# A nanobody at the surface of TusB

A methionine, with its flexible, sulfur-containing side chain, lies on a helix of the target, the sulfurtransferase complex subunit TusB from Zhongshania. Around it are nonpolar side chains, acidic residues and neighboring strands. The binder was a 119-residue nanobody, numbered here sequentially along its chain.

Target sequence: MRLHILNSPESLSRCQSLLVETDSLIFIEDAAVLACRQLSGVNADISLYALDDDLKRRGIIAASNVNAVTMEEFVDLCAEHSQCLSW

Starting nanobody: QVKLQESGGGLVQPGGSLRLSCASSVPVSSFFFMGWYRQAPGKQRELVAGILSGGSTSYADSVKGRFTISRDDAKNTVFLQMNSLTTEDTAVYYCNAVGFVGDKYGRYWGQGTQVTVSS

The predicted pose of the binder on its target:
């Protein structure tokens, strides 16, 4: 299982063709804007996360299918996945 | 081999300050996350302060306004400035980094440095 770390809105287009159903996405920094959008072409089985500090900093309310996580939870997610990829 | 070496711990009176350092044997730019955890006796290890590669920081509520994490890429070092210390800050402090070094993804820990706040 892989965790894809997205730090800009454009990060999704760079990794989207590589996503498989067991993957997860986390939105950090400027990618937090993706947490309130419908993500066309992303399999519904893919787990979605966003860094809560980045959501709050930007005034974003995440969609119900996006799990807001603390920085400590983010680091634990990275440790739980067999691979992490930054985009 | 990634090595993280903490320094700067010790005994300090309440209200005092300490500055912890974490020197890395590899460029700190290799890590997307670096941070300081602490563990007091009988308690679980908790994140105290973290910094992402983009510069975003996060702090535990108990230390906000008193502690500052910073990163110096030229020195390959992450710092924790701890001000207005109380006895509740007594713990072993561990440096932690997460990221790729070469072709290996990993979470790396230092050995820990003791901070004791006592009158």
């Amino acid at each position: 299982m892989r965790l894809h770390i997205l730090n800009s809105p454009e990060s999704l287009s760079r990794c989207q063709s590589l996503l498989v159903e067991t993957d997860s996405l986390i939105f950090i920094e400027d990618a937090a804007v993706l947490a309130c959008r419908q993500l066309s072409g992303v399999n519904a089985d893919i787990s979605l996360y966003a860094l809560d500090d980045d959501l709050k900093r930007r005034g974003i309310i995440a969609a119900s299918n996006v799990n807001a996580v603390t920085m400590e939870e983010f680091v634990d997610l990275c440790a739980e996945h067999s691979q992490c990829l930054s985009w | 081999q990634v090595k993280l070496q903490e320094s700067g711990g010790g005994l300090v009176q309440p209200g005092g300050s300490l500055r912890l350092s974490c020197a890395s044997s590899v460029p700190v730019s290799s890590f997307f996350f670096m941070g300081w955890y602490r563990q007091a006796p009988g308690k679980q290890r908790e994140l105290v302060a973290g910094i992402l590669s983009g510069g975003s920081t996060s702090y535990a509520d108990s230390v906000k306004g008193r502690f500052t994490i910073s990163r110096d890429d030229a020195k390959n070092t992450v710092f924790l400035q701890m001000n207005s210390l109380t006895t509740e800050d007594t713990a072993v402090y561990y440096c932690n980094a997460v990221g790729f070094v070469g072709d290996k993804y990993g979470r790396y820990w230092g050995q820990g440095t003791q901070v004791t706040v006592s009158s």

All structures were modeled, so every effect on binding is a prediction and not a measurement.

At the start, the binder's Phe33, Leu47, Leu52 and Ser58 gathered around the target's Met71, while its CDR3 loop reached toward the target's Asp76, Cys78 and Cys84. Each trial altered the working design, the best one so far.

## Trial 1: S58V

With S58V, the predicted affinity fell sharply. In CDR2, Ser58 had hydrogen-bonded to the target's Asp53 and rested against Met71. The variant could not be placed reliably on the target, perhaps because branched valine needed more room than this spot offered.

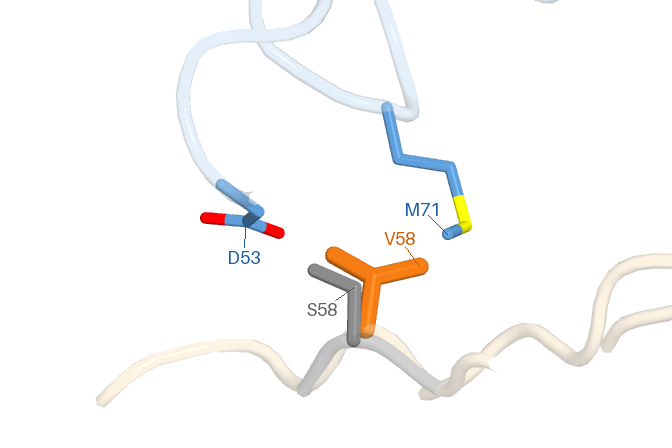
S58V laid onto the earlier pose near Asp53 and Met71, with the old side chain gray, the new one orange and target residues blue. Each close-up shows one of several predicted models, with close polar atoms joined by dashes; the discussion ignores those that don't recur across predictions.

## Trial 2: R107F

When the binder took on R107F, its predicted engagement was enhanced. This CDR3 position gave up a salt bridge with the target's Asp76 and laid a ring against Val75, Cys78 and Ala79. Covering that nonpolar helical patch was probably worth more than the ion pair. The binder's Leu52 also reached the target's Ile28 and Glu29, and its Ser56 bonded to Glu29. R107F was carried forward.

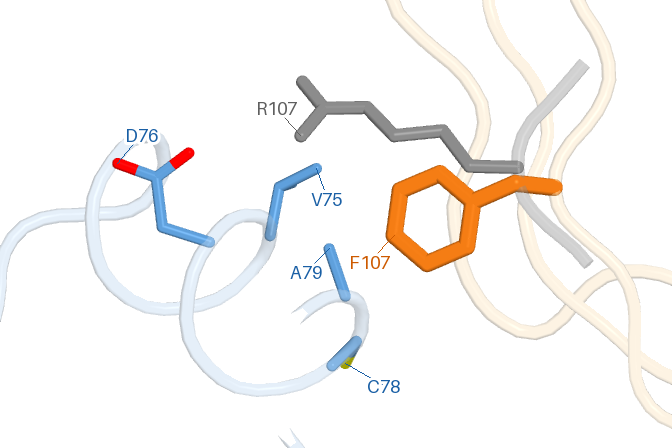
R107F beside the target's Val75, Asp76, Cys78 and Ala79.

## Trial 3: F32W and I51V

Versus the working design, the variant with F32W and I51V was predicted to bind worse. Phe32 in CDR1 had nestled against the target's Ile5, Phe74 and Cys78, whereas tryptophan found no lasting contact. Binder position 51 only grazed the target's Met71 with either side chain. An oversized indole was the likelier cause, though neither replacement was tested alone.

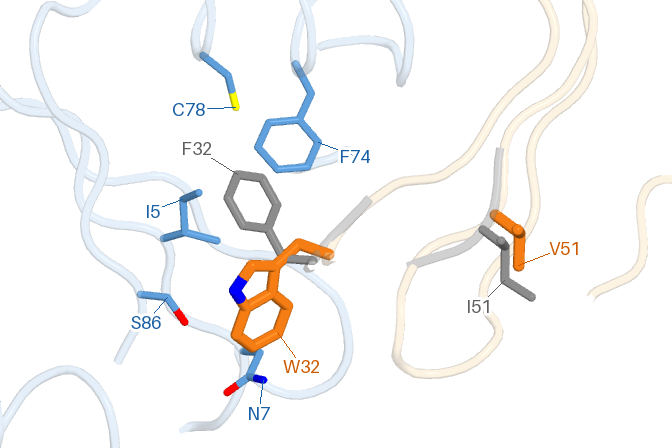
F32W, from the variant with I51V, near the target's Ile5, Phe74 and Cys78.

## Trial 4: F32L and S58G

With F32L and S58G, the computed affinity rose. Leu32 still met the target's Ile5 and Phe74 but not Cys78, and Gly58 only brushed Asp53 and Met71. The binder's Ser56 switched its hydrogen bond from the target's Glu29 to Asp54, Tyr105 lost its bond to the target's Cys78 backbone, and Phe107 left Val75. Smaller residues may have let the binder settle more comfortably, but their shares could not be separated here. Both were kept.

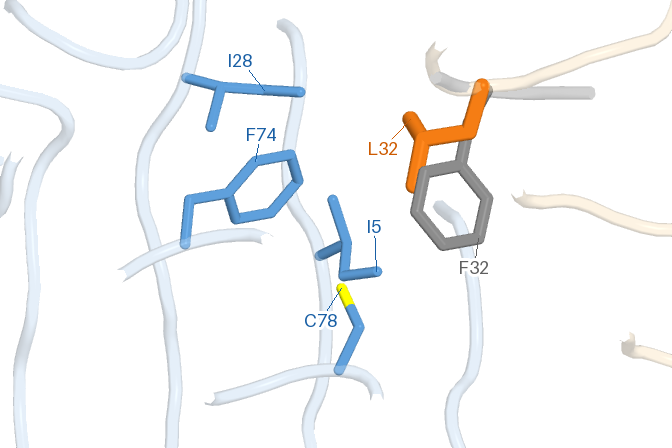
F32L among the target's Ile5, Ile28, Phe74 and Cys78.

## Trial 5: F33Q

Once the binder took on F33Q, its expected engagement was severely impaired. Phe33 in CDR1 had covered the target's Met71 and Val75, and with glutamine no dependable binding arrangement emerged. A polar amide was probably a poor substitute for a ring fitted to these greasy side chains.

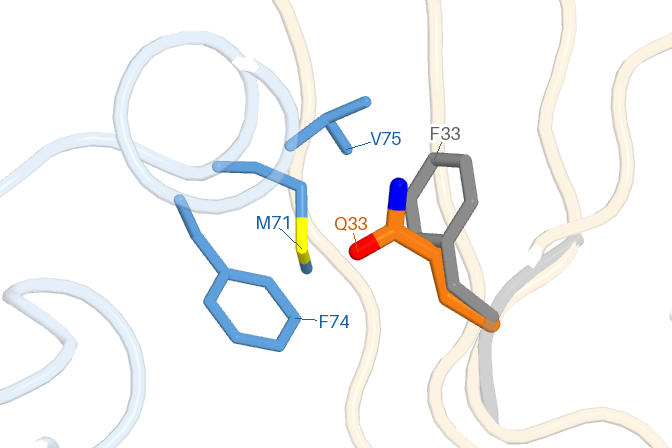
F33Q laid onto the earlier pose, beside the target's Met71, Phe74 and Val75.

## Trial 6: F107R

Against the working design, F107R was predicted to bind far worse. Arginine recovered the salt bridge to the target's Asp76 but abandoned Cys78 and Ala79. Hydrogen bonds returned at the binder's Ser56 and Tyr105, yet its Leu32 lost the target's Phe74, and its Leu52 lost the target's Ile28 and Glu29. Polar gains apparently could not repay the lost packing.

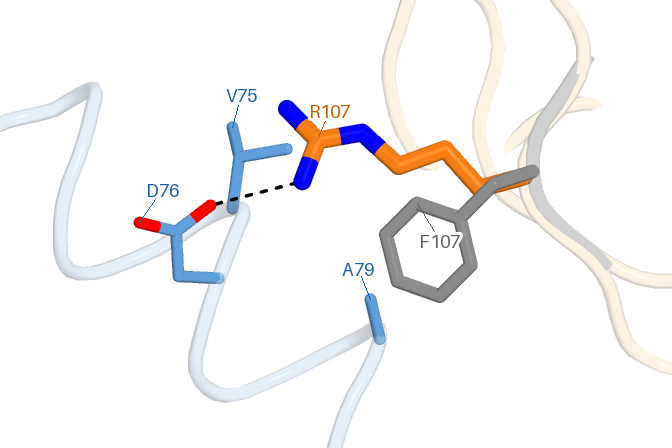
F107R near the target's Val75, Asp76 and Ala79, with the old binder laid onto the new pose.

## Trial 7: F33Y and L52Y

With F33Y and L52Y, the modeled affinity dropped steeply. Phe33 had lain against the target's Met71 and Val75, and Leu52 in CDR2 against its Ile28, Glu29, Met71 and Phe74. The variant had no convincing placement. Either tyrosine could have forced extra bulk and a hydroxyl into this largely nonpolar cluster.

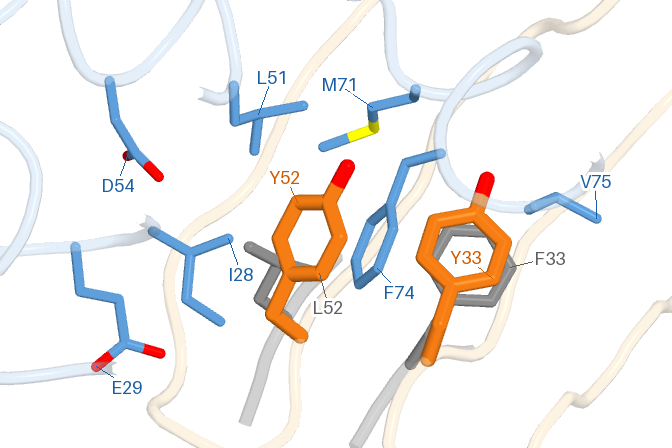
L52Y and F33Y around the target's Ile28, Glu29, Met71, Phe74 and Val75.

## Trial 8: G58S

When the binder took on G58S, its predicted engagement weakened. Serine restored the hydrogen bond to the target's Asp53 and the contact with Met71, both of which glycine had merely skimmed, so the contacts did not explain the loss. With the valine result, this suggested that position 58 preferred minimal bulk, and that glycine had contributed in trial 4.

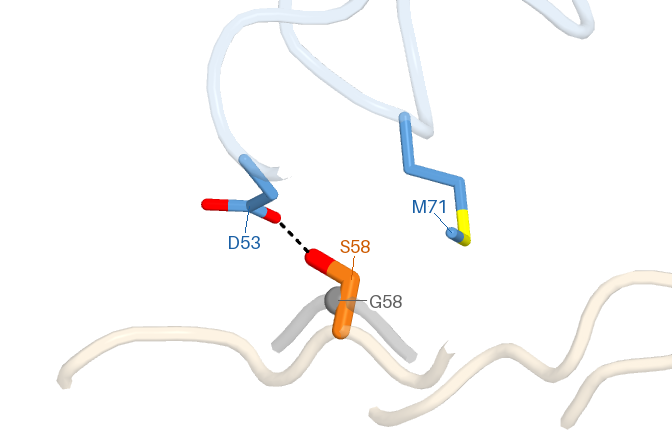
G58S beside the target's Asp53 and Met71.

## Trial 9: G50V and G54S

Versus the working design, the variant with G50V and G54S was expected to bind much worse. In CDR2, Gly50 had lightly touched the target's Met71, and the backbone of Gly54 had hydrogen-bonded to its Glu29. No trustworthy complex was obtained. Crowding by valine or a strained loop at the serine could each have been responsible.

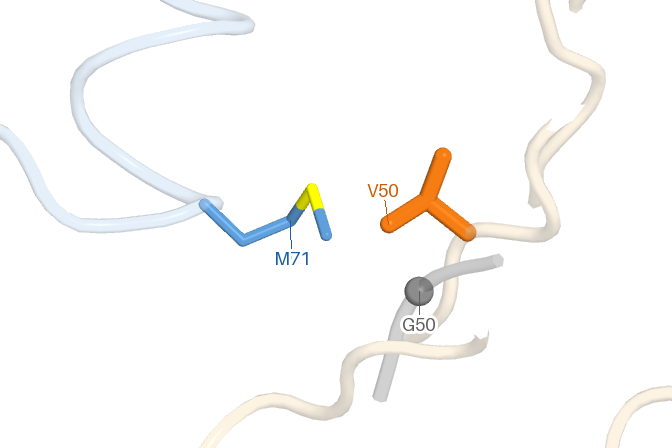
G50V next to the target's Met71.

## Trial 10: L32A

With L32A, the predicted affinity fell a long way. Leucine had reached the target's Ile5 and Phe74, while alanine only grazed Ile5 and Ser86, probably leaving a gap. The binder's Ser56 also lost its hold on the target's Glu29 and Asp54. New contacts from the binder's Val98 and Phe100 did not compensate.

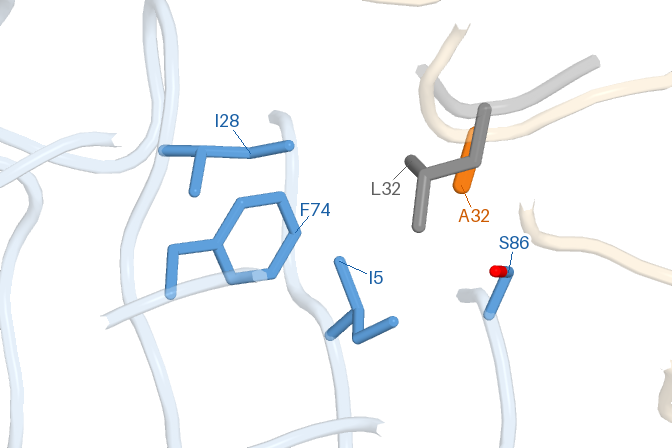
L32A among the target's Ile5, Ile28, Phe74 and Ser86.

## Trial 11: Y105A

When the binder took on Y105A, its computed engagement was greatly enhanced. Tyr105 in CDR3 had leaned on the target's Cys84, whereas alanine fitted against both Cys78 and Cys84. The binder's Phe100 gained the target's Ile5 and Cys84, and its Ser56 regained a bond to Glu29, although Gly55 lost one. Removing the large ring seemingly let CDR3 lie closer. Y105A joined the working design.

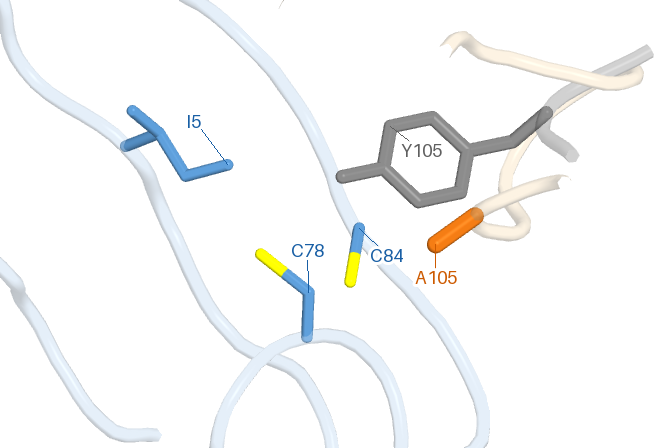
Y105A near the target's Ile5, Cys78 and Cys84.

## Trial 12: V28I

Compared with the working design, V28I was predicted to bind about equally well. Neither side chain at this CDR1 position made sustained contact with the target, so the added carbon presumably had nothing to cover. Valine stayed.

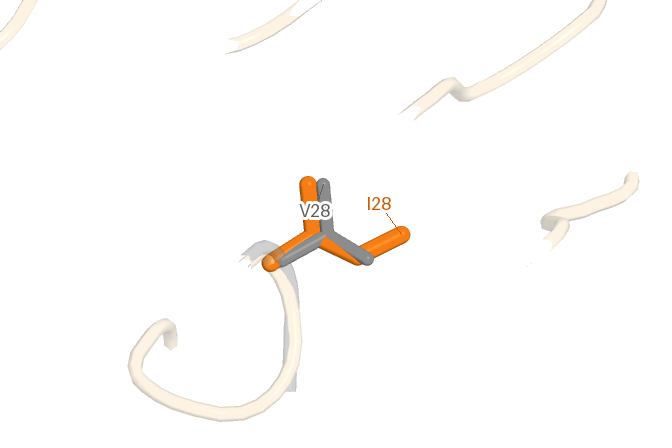
V28I, with no target residue close enough to be drawn.

## Trial 13: K104R

With K104R, the expected affinity stayed roughly where it was. Both lysine and arginine at this CDR3 position only skirted the target's Ser82 and Cys84. Exchanging positive side chains at the rim apparently mattered little, and lysine was retained.

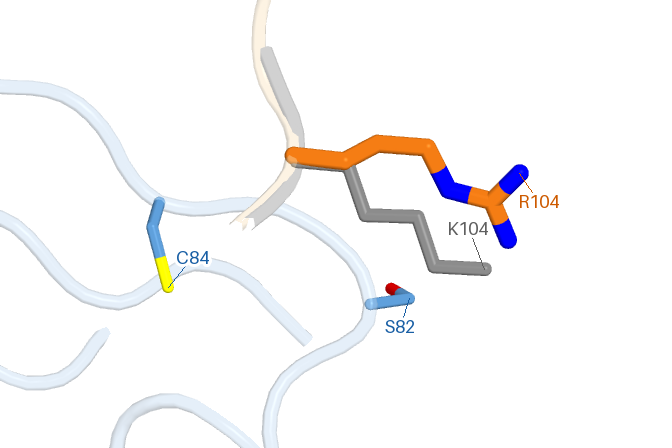
K104R beside the target's Ser82 and Cys84.

## Trial 14: F100L and G102N

When the binder took on F100L and G102N, its predicted engagement was essentially preserved. Phe100 had touched the target's Ile5, Cys84 and Ser86, but leucine kept only Ser86. Position 102 remained out of steady contact. The binder's Asp103 moved from the target's Gln83 to Leu85, and its Ala105 left Cys84. This part of CDR3 seemed to tolerate rearrangement, but the pair was not adopted.

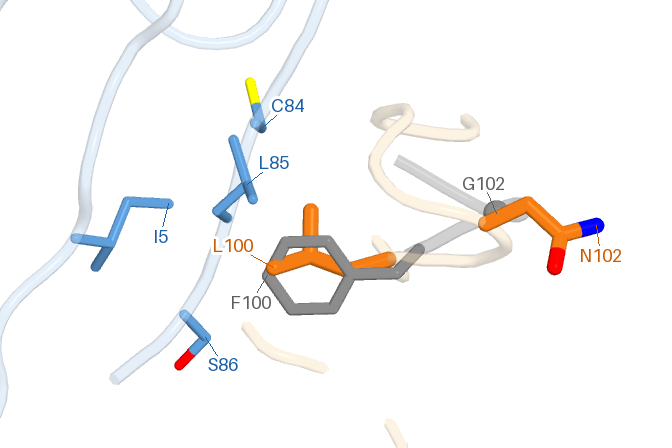
F100L, from the variant with G102N, near the target's Ile5, Cys84, Leu85 and Ser86.

## Trial 15: S56H

Versus the working design, S56H was predicted to bind far worse. Ser56 in CDR2 had hydrogen-bonded to the target's Glu29 and Asp54. Histidine kept the Asp54 bond and added one to the target's Arg57, but only pressed against Glu29. A small hydroxyl may have bridged the acids better, though the contacts hardly explained so large a loss.

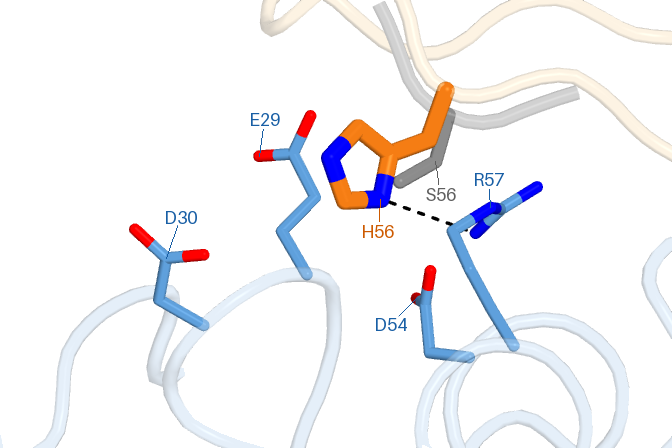
S56H among the target's Glu29, Asp54 and Arg57.

## Trial 16: F33W

With F33W, the modeled affinity fell markedly. Tryptophan covered the target's Met71 and Val75 just as phenylalanine had. Elsewhere, however, the binder's Phe100 lost the target's Ile5, and its Ala105 lost Cys84. The larger ring may have propped the binder away from the target's strands.

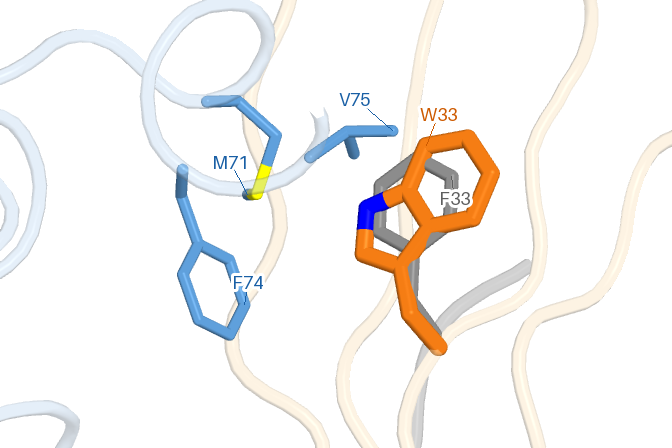
F33W against the target's Met71, Phe74 and Val75.

## Trial 17: F107V

Once the binder took on F107V, its expected engagement was badly impaired. Valine retained the target's Ala79 but lost Cys78, and new contacts from the binder's Leu47 and Val98 did not make up for it. Nonpolar character alone seemed insufficient without the ring's reach.

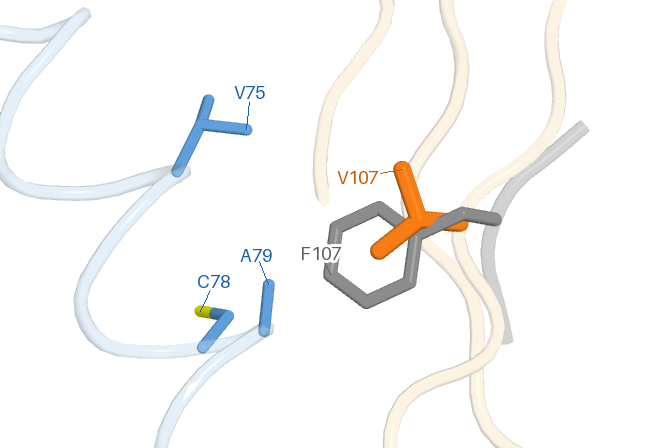
F107V near the target's Val75, Cys78 and Ala79.

## Trial 18: F107K

Against the working design, F107K was predicted to bind much worse. Lysine touched the target's Val75 and formed a salt bridge with Asp76, but left Cys78 and Ala79. The binder's Phe100 also lost the target's Ile5 and Ser86. As with arginine, charge pairing appeared a poor trade for aromatic cover.

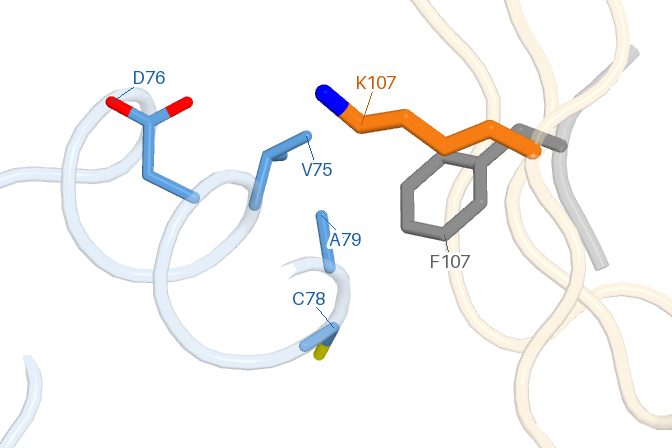
F107K beside the target's Val75, Asp76, Cys78 and Ala79.

## What the target wants

The best design came from trial 11 and carried F32L, S58G, Y105A and R107F. It was predicted to bind far better than the starting nanobody, with a confidently modeled interface.

Final nanobody: QVKLQESGGGLVQPGGSLRLSCASSVPVSSFLFMGWYRQAPGKQRELVAGILSGGSTGYADSVKGRFTISRDDAKNTVFLQMNSLTTEDTAVYYCNAVGFVGDKAGFYWGQGTQVTVSS

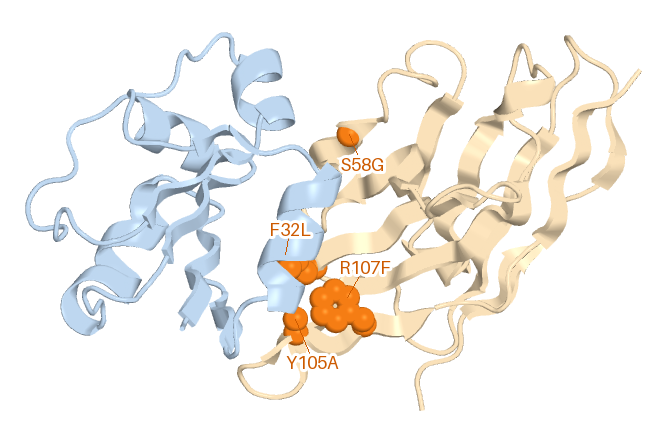
The final complex, with the target pale blue, the binder pale orange and side chains that differ from the start as orange spheres.

The predictions favored a closely fitted nonpolar core. The binder's Phe33, Leu47 and Leu52 surrounded the target's Met71, and its Leu32 met Ile5 and Phe74. Binder position 33 did best with phenylalanine, position 32 with a medium-sized hydrophobic residue, and position 107 with an aromatic ring across the target's Cys78 and Ala79.

Around that core, the models preferred small binder residues: glycine at 58, alanine at 105, and serine at 56 between the target's Glu29 and Asp54. Backbone hydrogen bonds from the binder's Gly54, Thr57 and Asp103 secured the edges, while its positions 28, 100, 102 and 104 tolerated the replacements tried.

The predictions argued against extra bulk near the target's Met71, a polar residue at binder position 33, and shrinking position 32 to alanine or 107 to valine. They also disfavored pursuing the target's Asp53 with a side chain at 58, or its Asp76 with a positive charge at 107.